The surface we are trying to cover is a mixed one: β-strands and the loops joining them, showing valines, leucines and a phenylalanine among lysines, threonines, serines and asparagines. It offers greasy patches to bury and polar groups to satisfy, often side by side. It belongs to an IDEAL domain-containing protein from an unclassified Ammoniphilus, and the chain we use may be only one domain of it.

Target sequence: MDKPINVKGVCNKFIGKFREEDWETIAELGKSTKKLQVKKIETKKNKGLVITSSHGVLNLYAQKEGPGTVTGSLFLMGNSVSDIIKQPIWKVFHTAAHSFESNAVINFYPAEGEAIEYRQGLISREPGTVDPKLQAQIDEFLKQHRIDYLLEKLQSALHHRDQFEINWLKQELSYTIGGLAANH

Against it we put a minibinder of 65 residues, three helices joined by loops.

Starting binder: MTPKEELEYMFRTYFGDDDDDDNYFKQLQKYLIDEFDEISEDPDEEQQQNLGNFFKFIFVQYLLQ

The starting model gives no trustworthy placement on the target, so at first we have no contacts to reason from. Please keep in mind that the structures and the binding effects I describe are all computed; they may be plausible, but nobody has measured them. In each round, a few mutations go together into the best design so far, which I call the template.

The first round combines D21E in the loop after helix 1, L28F in helix 2, and N50K and F54L in helix 3. The combination is a better predicted binder, and it becomes the template. Now there is an interface to read. F28 lies against target V50, V57 and N59; K50 reaches target I5 and M77 and hydrogen-bonds to the backbone of S54; L54 sits on target F75; E21 only grazes T43. An aromatic ring probably suits the valine patch, but with four changes at once and no earlier pose, we can't share out the credit.

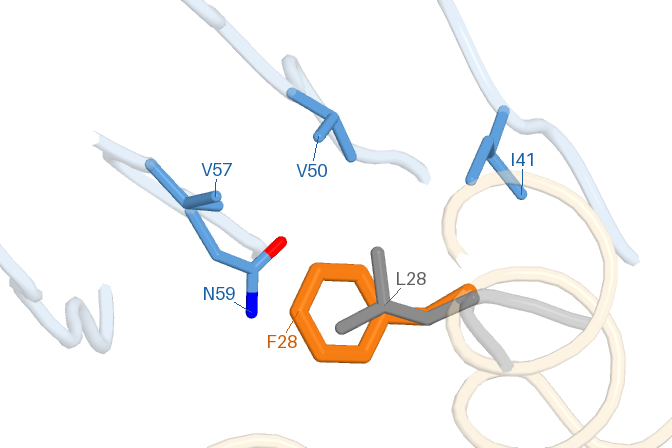
Close-up of L28F, with the old side chain in gray, the new one in orange, and target residues I41, V50, V57 and N59 in blue. The close-ups each come from a single predicted structure, whose polar contacts are dashed; the text counts only contacts that most of the models share.

Next come Y9D in helix 1 and E21M in the loop. This pair is predicted to be strongly deleterious, and the template stays. In the template, Y9 packs against target L158 and hydrogen-bonds to R161, while E21 makes only that light touch on T43. With both replaced, the model no longer settles on a placement. Aspartate has no ring to lay on a leucine, which may be part of the trouble, though E21M is there too.

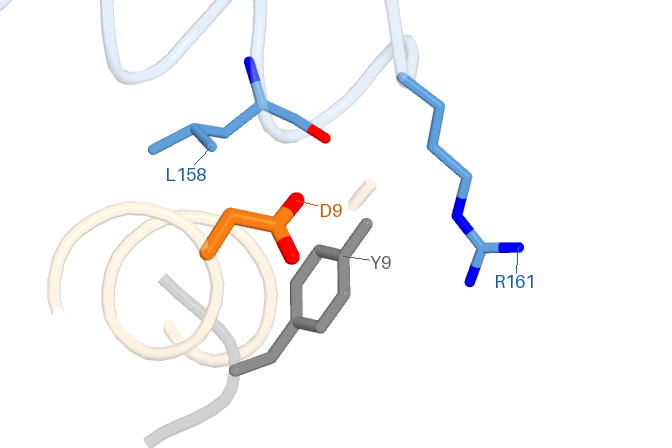
Close-up of Y9D, laid onto the earlier design's pose, with target residues L158 and R161.

The following round takes three positions in helix 3: F57V, F59R and L63M. The triple variant underperforms badly in silico and is dropped. Before the change, F57 covers target V57, S73, L74 and F75, F59 rests on L151 and L154, and L63 meets I177. Afterwards no reliable interface remains. Arginine puts a charge where a ring had faced two leucines, a likely cost, but the smaller side chain at 57 could matter just as much.

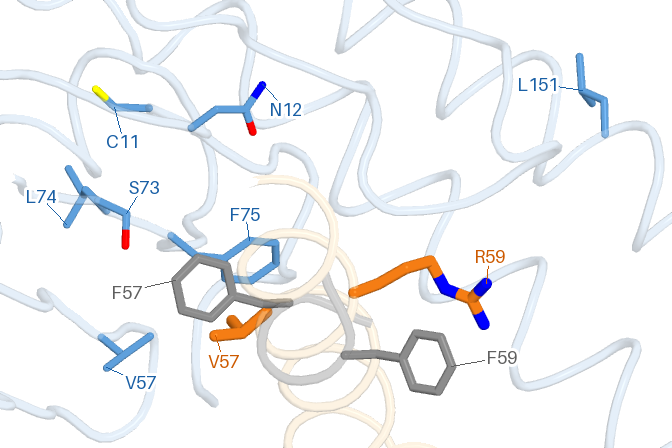
Close-up of F57V and F59R, with target residues C11, N12, V57, S73, L74, F75 and L151.

Now Y14F in helix 1, E21M again in the loop, and L54K in helix 3. The modelled interface deteriorates severely, so the template holds. Y14 had packed on target L154, K170 and L173, and L54 on F75; in the variant, none of this survives with any confidence. The suspect I'd name first is L54K, which swaps a greasy side chain facing a phenylalanine for a charged one. That is an inference, since three mutations moved together.

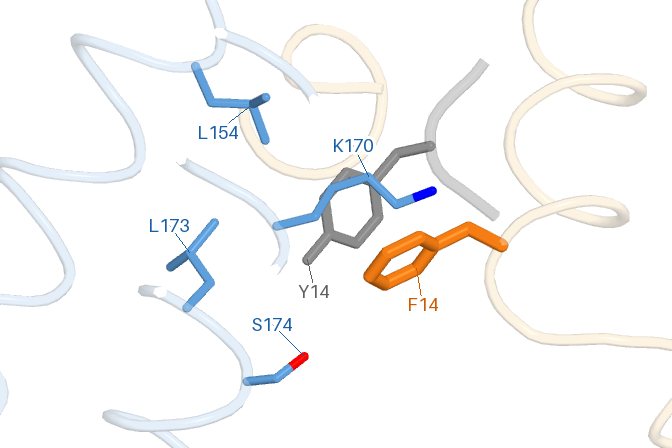
Close-up of Y14F, laid onto the earlier design's pose, with target residues L154, K170, L173 and S174.

Back to position 9, this time with Y9K, joined by P43L in the loop between helices 2 and 3 and Q48K in helix 3. This combination far outperforms the template in silico and replaces it. K9 gives up the tyrosine's contacts with target L158 and R161, and the whole pose shifts. M10 and Y14 also let go of their partners in that region. Meanwhile L43 finds S54, Q27 reaches I41, I39 meets T52 and Q47 packs on I5. K48 has no steady contact. Lysine beside R161 would be a poor match in charge, which may favor the move away, but the three mutations are not separated.

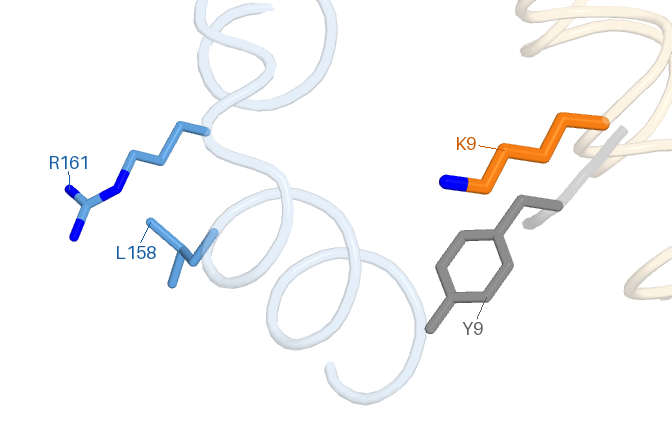
Close-up of Y9K, with target residues L158 and R161.

In this new pose, helix 3 is tested with K50F plus L54F. The double mutant is a much poorer predicted binder, and we don't keep it. K50 had packed on target I5 and hydrogen-bonded to that residue's backbone. F50 still packs on I5 and adds M77, but it cannot make the side-chain hydrogen bond. F54 keeps F75, L76 and M77 and loses K8. So greasy contact is still plentiful, and the lost polar bond is a reasonable, unproven, explanation.

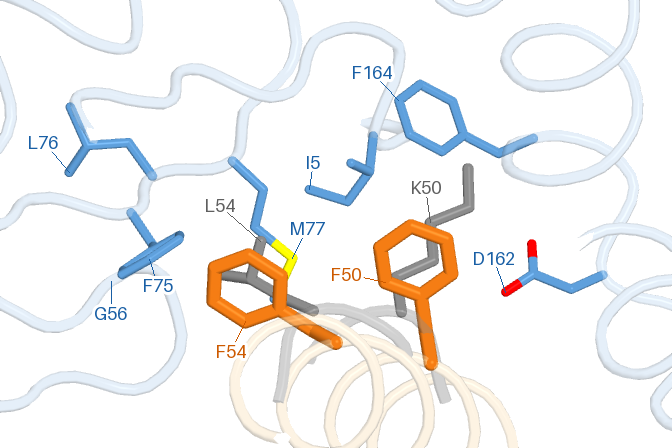
Close-up of L54F and K50F, with target residues I5, G56, F75, L76, M77, D162 and F164.

L54F returns, now with L51F and Q61N, all in helix 3. The modelled interface deteriorates, by less than last time, and the template stays. F51 keeps target M77 and adds S54 and H55. F54 holds all four of leucine's partners: K8, F75, L76 and M77. N61 keeps the hydrogen bond to N12 but drops its packing on F75, as a shorter side chain well might. Q65 even gains a bond to the backbone of N12. More contacts, then, and still a worse prediction; the contact list does not really explain it.

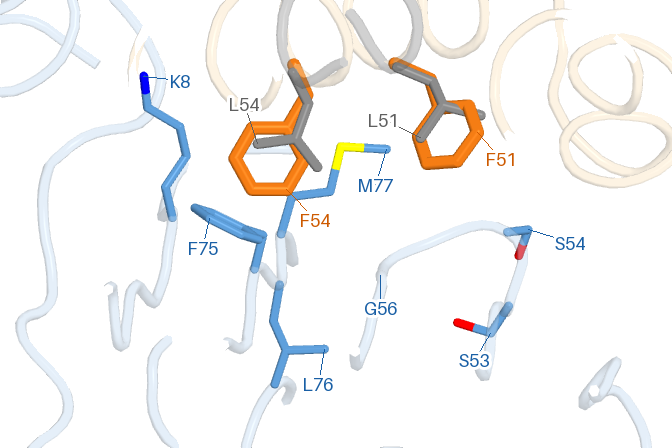
Close-up of L54F and L51F, with the old binder laid onto the new pose and target residues K8, S53, S54, G56, F75, L76 and M77.

The next pair is Q27N in helix 2 and L54I in helix 3. It is predicted to be deleterious, so nothing carries forward. Q27 packs on target I41, whereas N27 merely brushes I41 and T43. I54 keeps L76 and M77 but loses K8 and F75, and as the pose shifts Q61 leaves F75 too. The shorter reach of asparagine probably accounts for the weaker touch at 27; which of the two mutations costs more, we can't say.

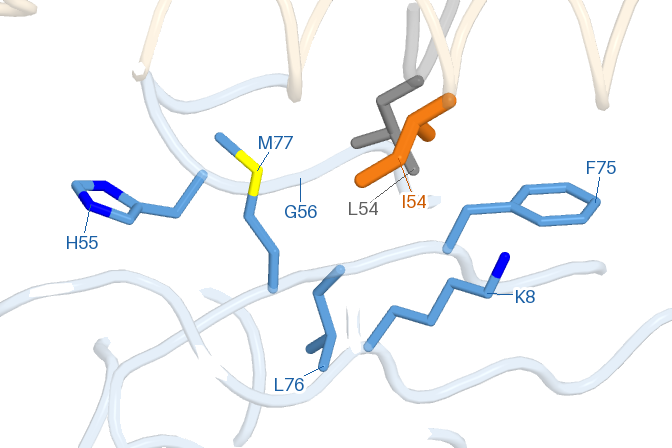
Close-up of L54I, with target residues K8, H55, G56, F75, L76 and M77.

We turn to N23D, in the loop before helix 2, and Y62Q, near the end of helix 3. Together they make a better predicted binder, and this is our new template. The contacts would not have told you so. D23 grazes target T43 just as N23 did. Y62 gives up hydrogen bonds to N59 and S73, leaving Q62 with a light touch on S73, and Q27 loses I41 as the pose shifts. The visible interface shrinks while the prediction improves, and I have no contact-based reason to offer.

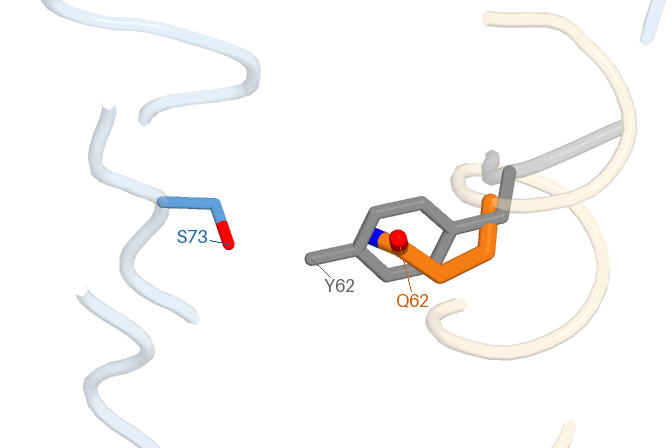
Close-up of Y62Q, with the old binder laid onto the new pose and target residue S73.

Staying in helix 2, we have L32F and I39T. The pair does far worse in silico than the template, which is retained. L32 packs on target V57 and I39 on T52; with both changed, the model finds no dependable pose. Phenylalanine is bulkier than leucine and threonine more polar than isoleucine, so either could disturb the fit, and the round does not tell us which does.

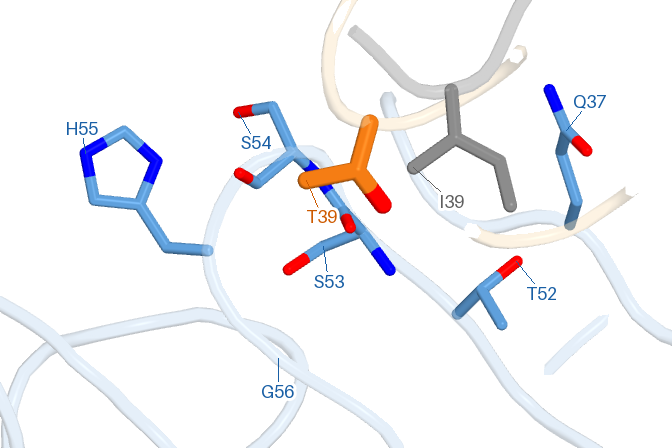
Close-up of I39T, laid onto the earlier design's pose, with target residues Q37, T52, S53, S54, H55 and G56.

Another set: F28P and E38M in helix 2, and D44G in the following loop. It is predicted to be highly deleterious and goes no further. F28 had been covering target V50, V57 and N59, E38 was just grazing Q37, and D44 had no steady partner. All confidence in the placement disappears. Proline inside a helix tends to disrupt it, and here it also removes the ring, so F28P is the likeliest culprit, though not an isolated one.

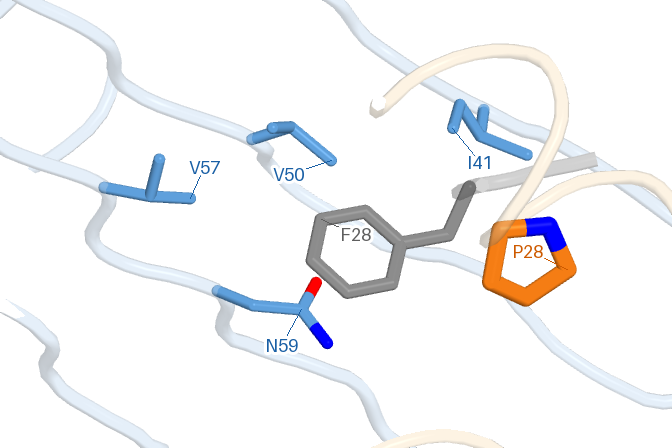
Close-up of F28P, laid onto the earlier design's pose, with target residues I41, V50, V57 and N59.

What about gentler swaps? Y31F in helix 2 and L51I in helix 3 change little in size. Even so, the result is a poorer predicted binder, and the template survives. F31 keeps target K39 and V50 and adds I41; I51 still packs on M77. But the pose shifts. F28 gains I41 and E35 forms a salt bridge with K39, while Q47 loses I5, K50 loses its hydrogen bond to the backbone of I5, and Q27 takes over from Y24 at T43. The loss of K50's bond may outweigh the gains.

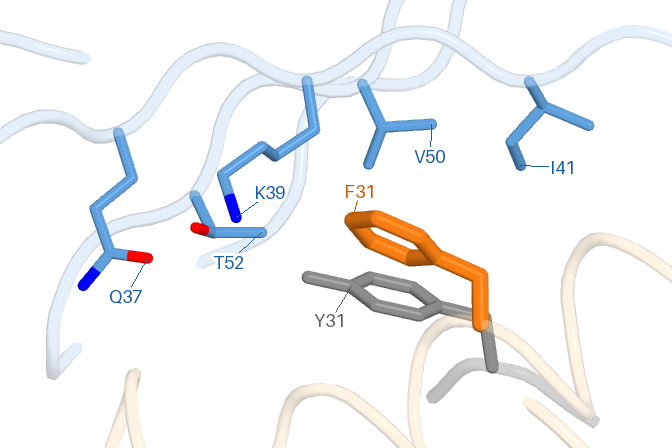
Close-up of Y31F, with target residues Q37, K39, I41, V50 and T52.

A set of four follows: F28L and E35R in helix 2, L54A and V60I in helix 3. The modelled interface deteriorates drastically, and we stay where we were. F28 had covered V50, V57 and N59 on the target, and L54 had packed on K8, F75 and M77. E35 only grazed Q37, and V60 had no steady contact. No confident arrangement is left. Alanine is much smaller than leucine and probably leaves F75 and M77 poorly covered, but F28L also trims a contact residue.

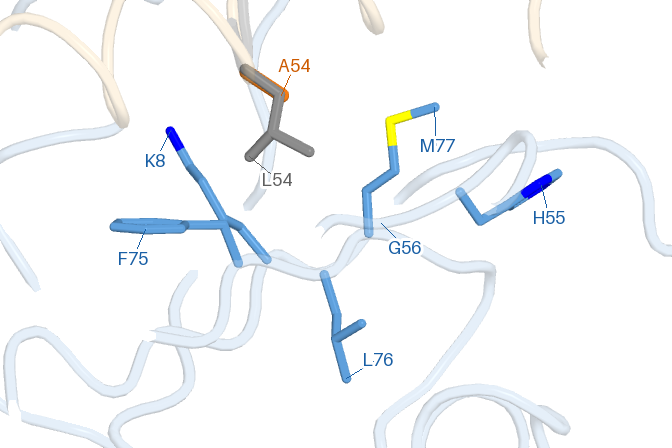
Close-up of L54A, laid onto the earlier design's pose, with target residues K8, H55, G56, F75, L76 and M77.

Four more: K9Q in helix 1, F28G in helix 2, Q47N and K50R in helix 3. This variant underperforms the template in silico, plainly though not hugely, and is set aside. Position 9 has no steady contact either way, and N47 keeps everything Q47 had: target I5 and a hydrogen bond to the backbone of K3. R50 gains M77 and a salt bridge with E112 but gives up the bond to I5's backbone. Glycine at 28 leaves only faint touches on I41 and V50, as expected without a side chain, and Y24 drops T43 and N59.

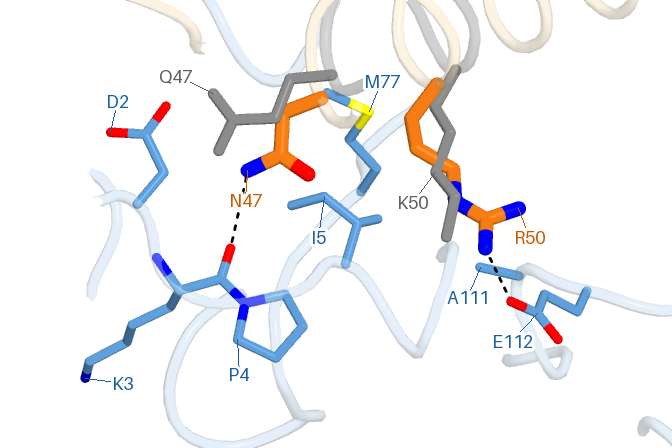
Close-up of K50R and Q47N, with target residues D2, K3, P4, I5, M77, A111 and E112.

Next, D22E in the loop before helix 2, with F57D, I58L and Q61D in helix 3. The combination is a far poorer predicted binder, so the template remains. D22 had packed on target K44, F57 on V10 and F75, I58 on V57 and F75, and Q61 lightly on N12 and F75. None of these is kept with confidence. Putting a negative charge at 57, against valine and phenylalanine, is the least promising change on chemical grounds.

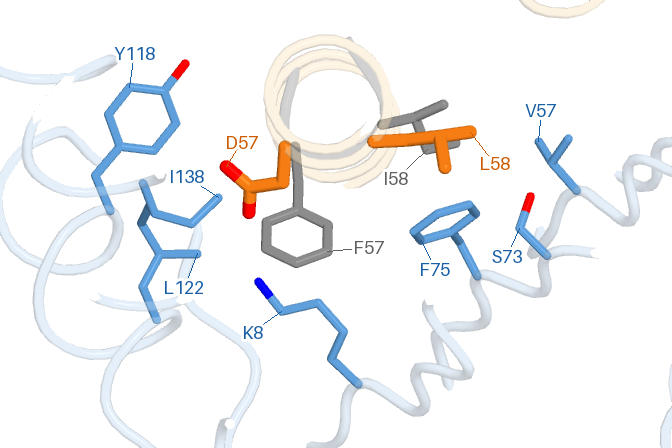
Close-up of F57D and I58L, laid onto the earlier design's pose, with target residues K8, V57, S73, F75, Y118, L122 and I138.

Then Y24F, Y31F and E38Y in helix 2, together with I58Y in helix 3. These four are predicted to be severely deleterious, and none is adopted. Y24 is a busy residue: it packs on target I41, T43, N46, G48, N59 and Y61 and hydrogen-bonds to N59. Y31 covers K39 and V50, and I58 covers V57 and F75. The variant has no reliable pose. Phenylalanine at 24 cannot make that hydrogen bond, a possible contributor, as is the much larger side chain at 58.

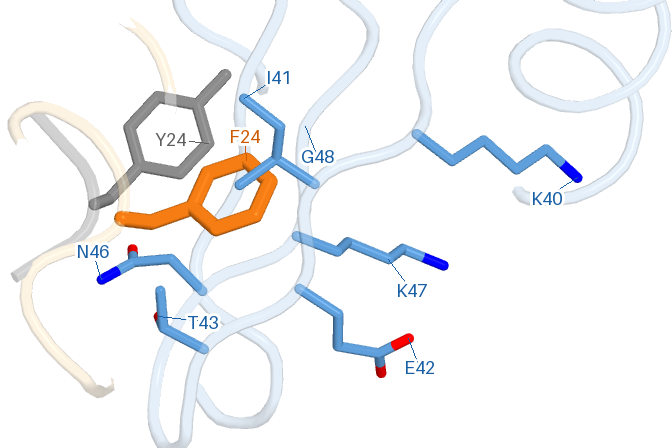
Close-up of Y24F, laid onto the earlier design's pose, with target residues K40, I41, E42, T43, N46, K47 and G48.

In helix 3 again, K56H and I58S. Predicted binding worsens greatly, and the template is untouched. K56 had no steady contact, nor does H56. S58 still meets target V57 and F75, as isoleucine did, but a small polar side chain probably buries them less well. The pose shifts too: Q27 and F28 move onto I41, Y31 bonds to T52, F28 leaves V57, and Y24 loses N59.

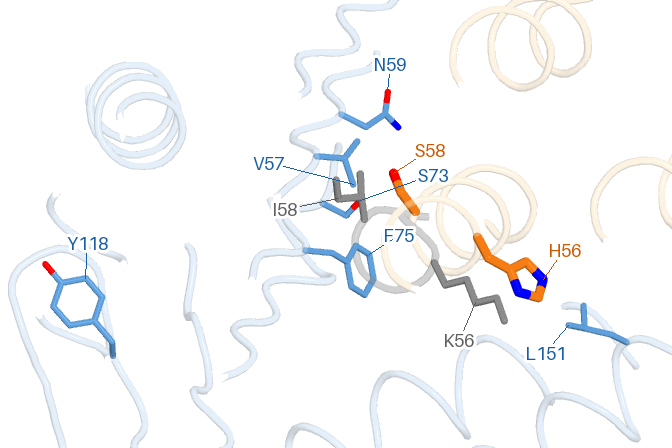
Close-up of I58S and K56H, with target residues V57, N59, S73, F75, Y118 and L151.

And one more group: Y24T and F25W in helix 2, F55L and I58Y in helix 3. It falls far below the template in silico and is rejected. Y24's broad set of contacts, F25's packing on target Y61, F55's on V57 and I58's on V57 and F75 all lose their confident placement. Threonine is far too small to span what tyrosine covers, which likely hurts, but four contact residues changed at once.

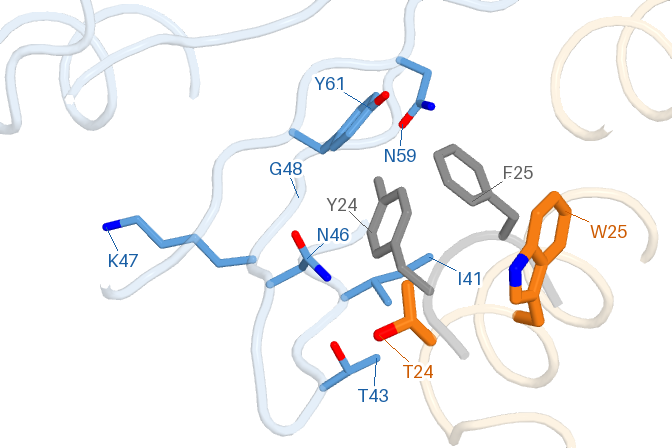
Close-up of Y24T and F25W, laid onto the earlier design's pose, with target residues I41, T43, N46, K47, G48, N59 and Y61.

So the best design overall is the template set by N23D+Y62Q, which also carries Y9K+P43L+Q48K and D21E+L28F+N50K+F54L. It is predicted to be far better than the start, with a confident modelled interface.

Final binder: MTPKEELEKMFRTYFGDDDDEDDYFKQFQKYLIDEFDEISEDLDEEQKQKLGNLFKFIFVQQLLQ

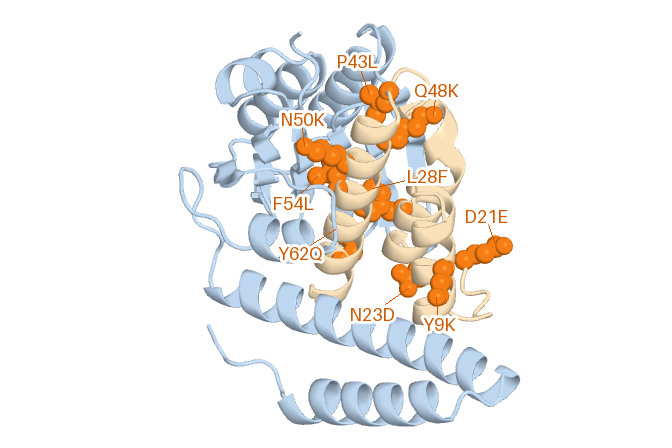
The whole final complex, with the target in pale blue, the binder in pale orange, and the side chains that differ from the start as orange spheres.

What does this target want? The predictions favor two helices laid over the strands. From helix 2, Y24 spans target I41 to Y61 and bonds to N59, F25 sits on Y61, F28 covers V50 and V57, Y31 covers K39 and V50, and L32 and I39 add greasy contact at V57 and T52. From helix 3, L51, L54, F55, F57 and I58 cover V57, F75 and M77, with F57 also reaching V10. At the edge, K50 and Q47 pack on I5 and bond to the backbones of I5 and K3, L43 meets S54, and D22 sits by K44.

For the greasy positions, the predictions favor keeping aromatic or branched greasy side chains, and keeping the particular one. At 54, lysine, phenylalanine, isoleucine and alanine all appear in losing combinations; at 58, so do leucine, tyrosine and serine; at 28, so do leucine, proline and glycine. Tyrosine looks worth keeping at 24 and 31, and lysine at 50, where neither phenylalanine nor arginine keeps the bond to I5's backbone. Avoid charge in the greasy core, and proline or glycine within helix 2. Helix 1 appears free to let go of the target.

Hold all of this loosely: every round changed at least two residues, so no position was ever judged alone. And extra contacts did not guarantee a better prediction, nor did losing a few prevent one.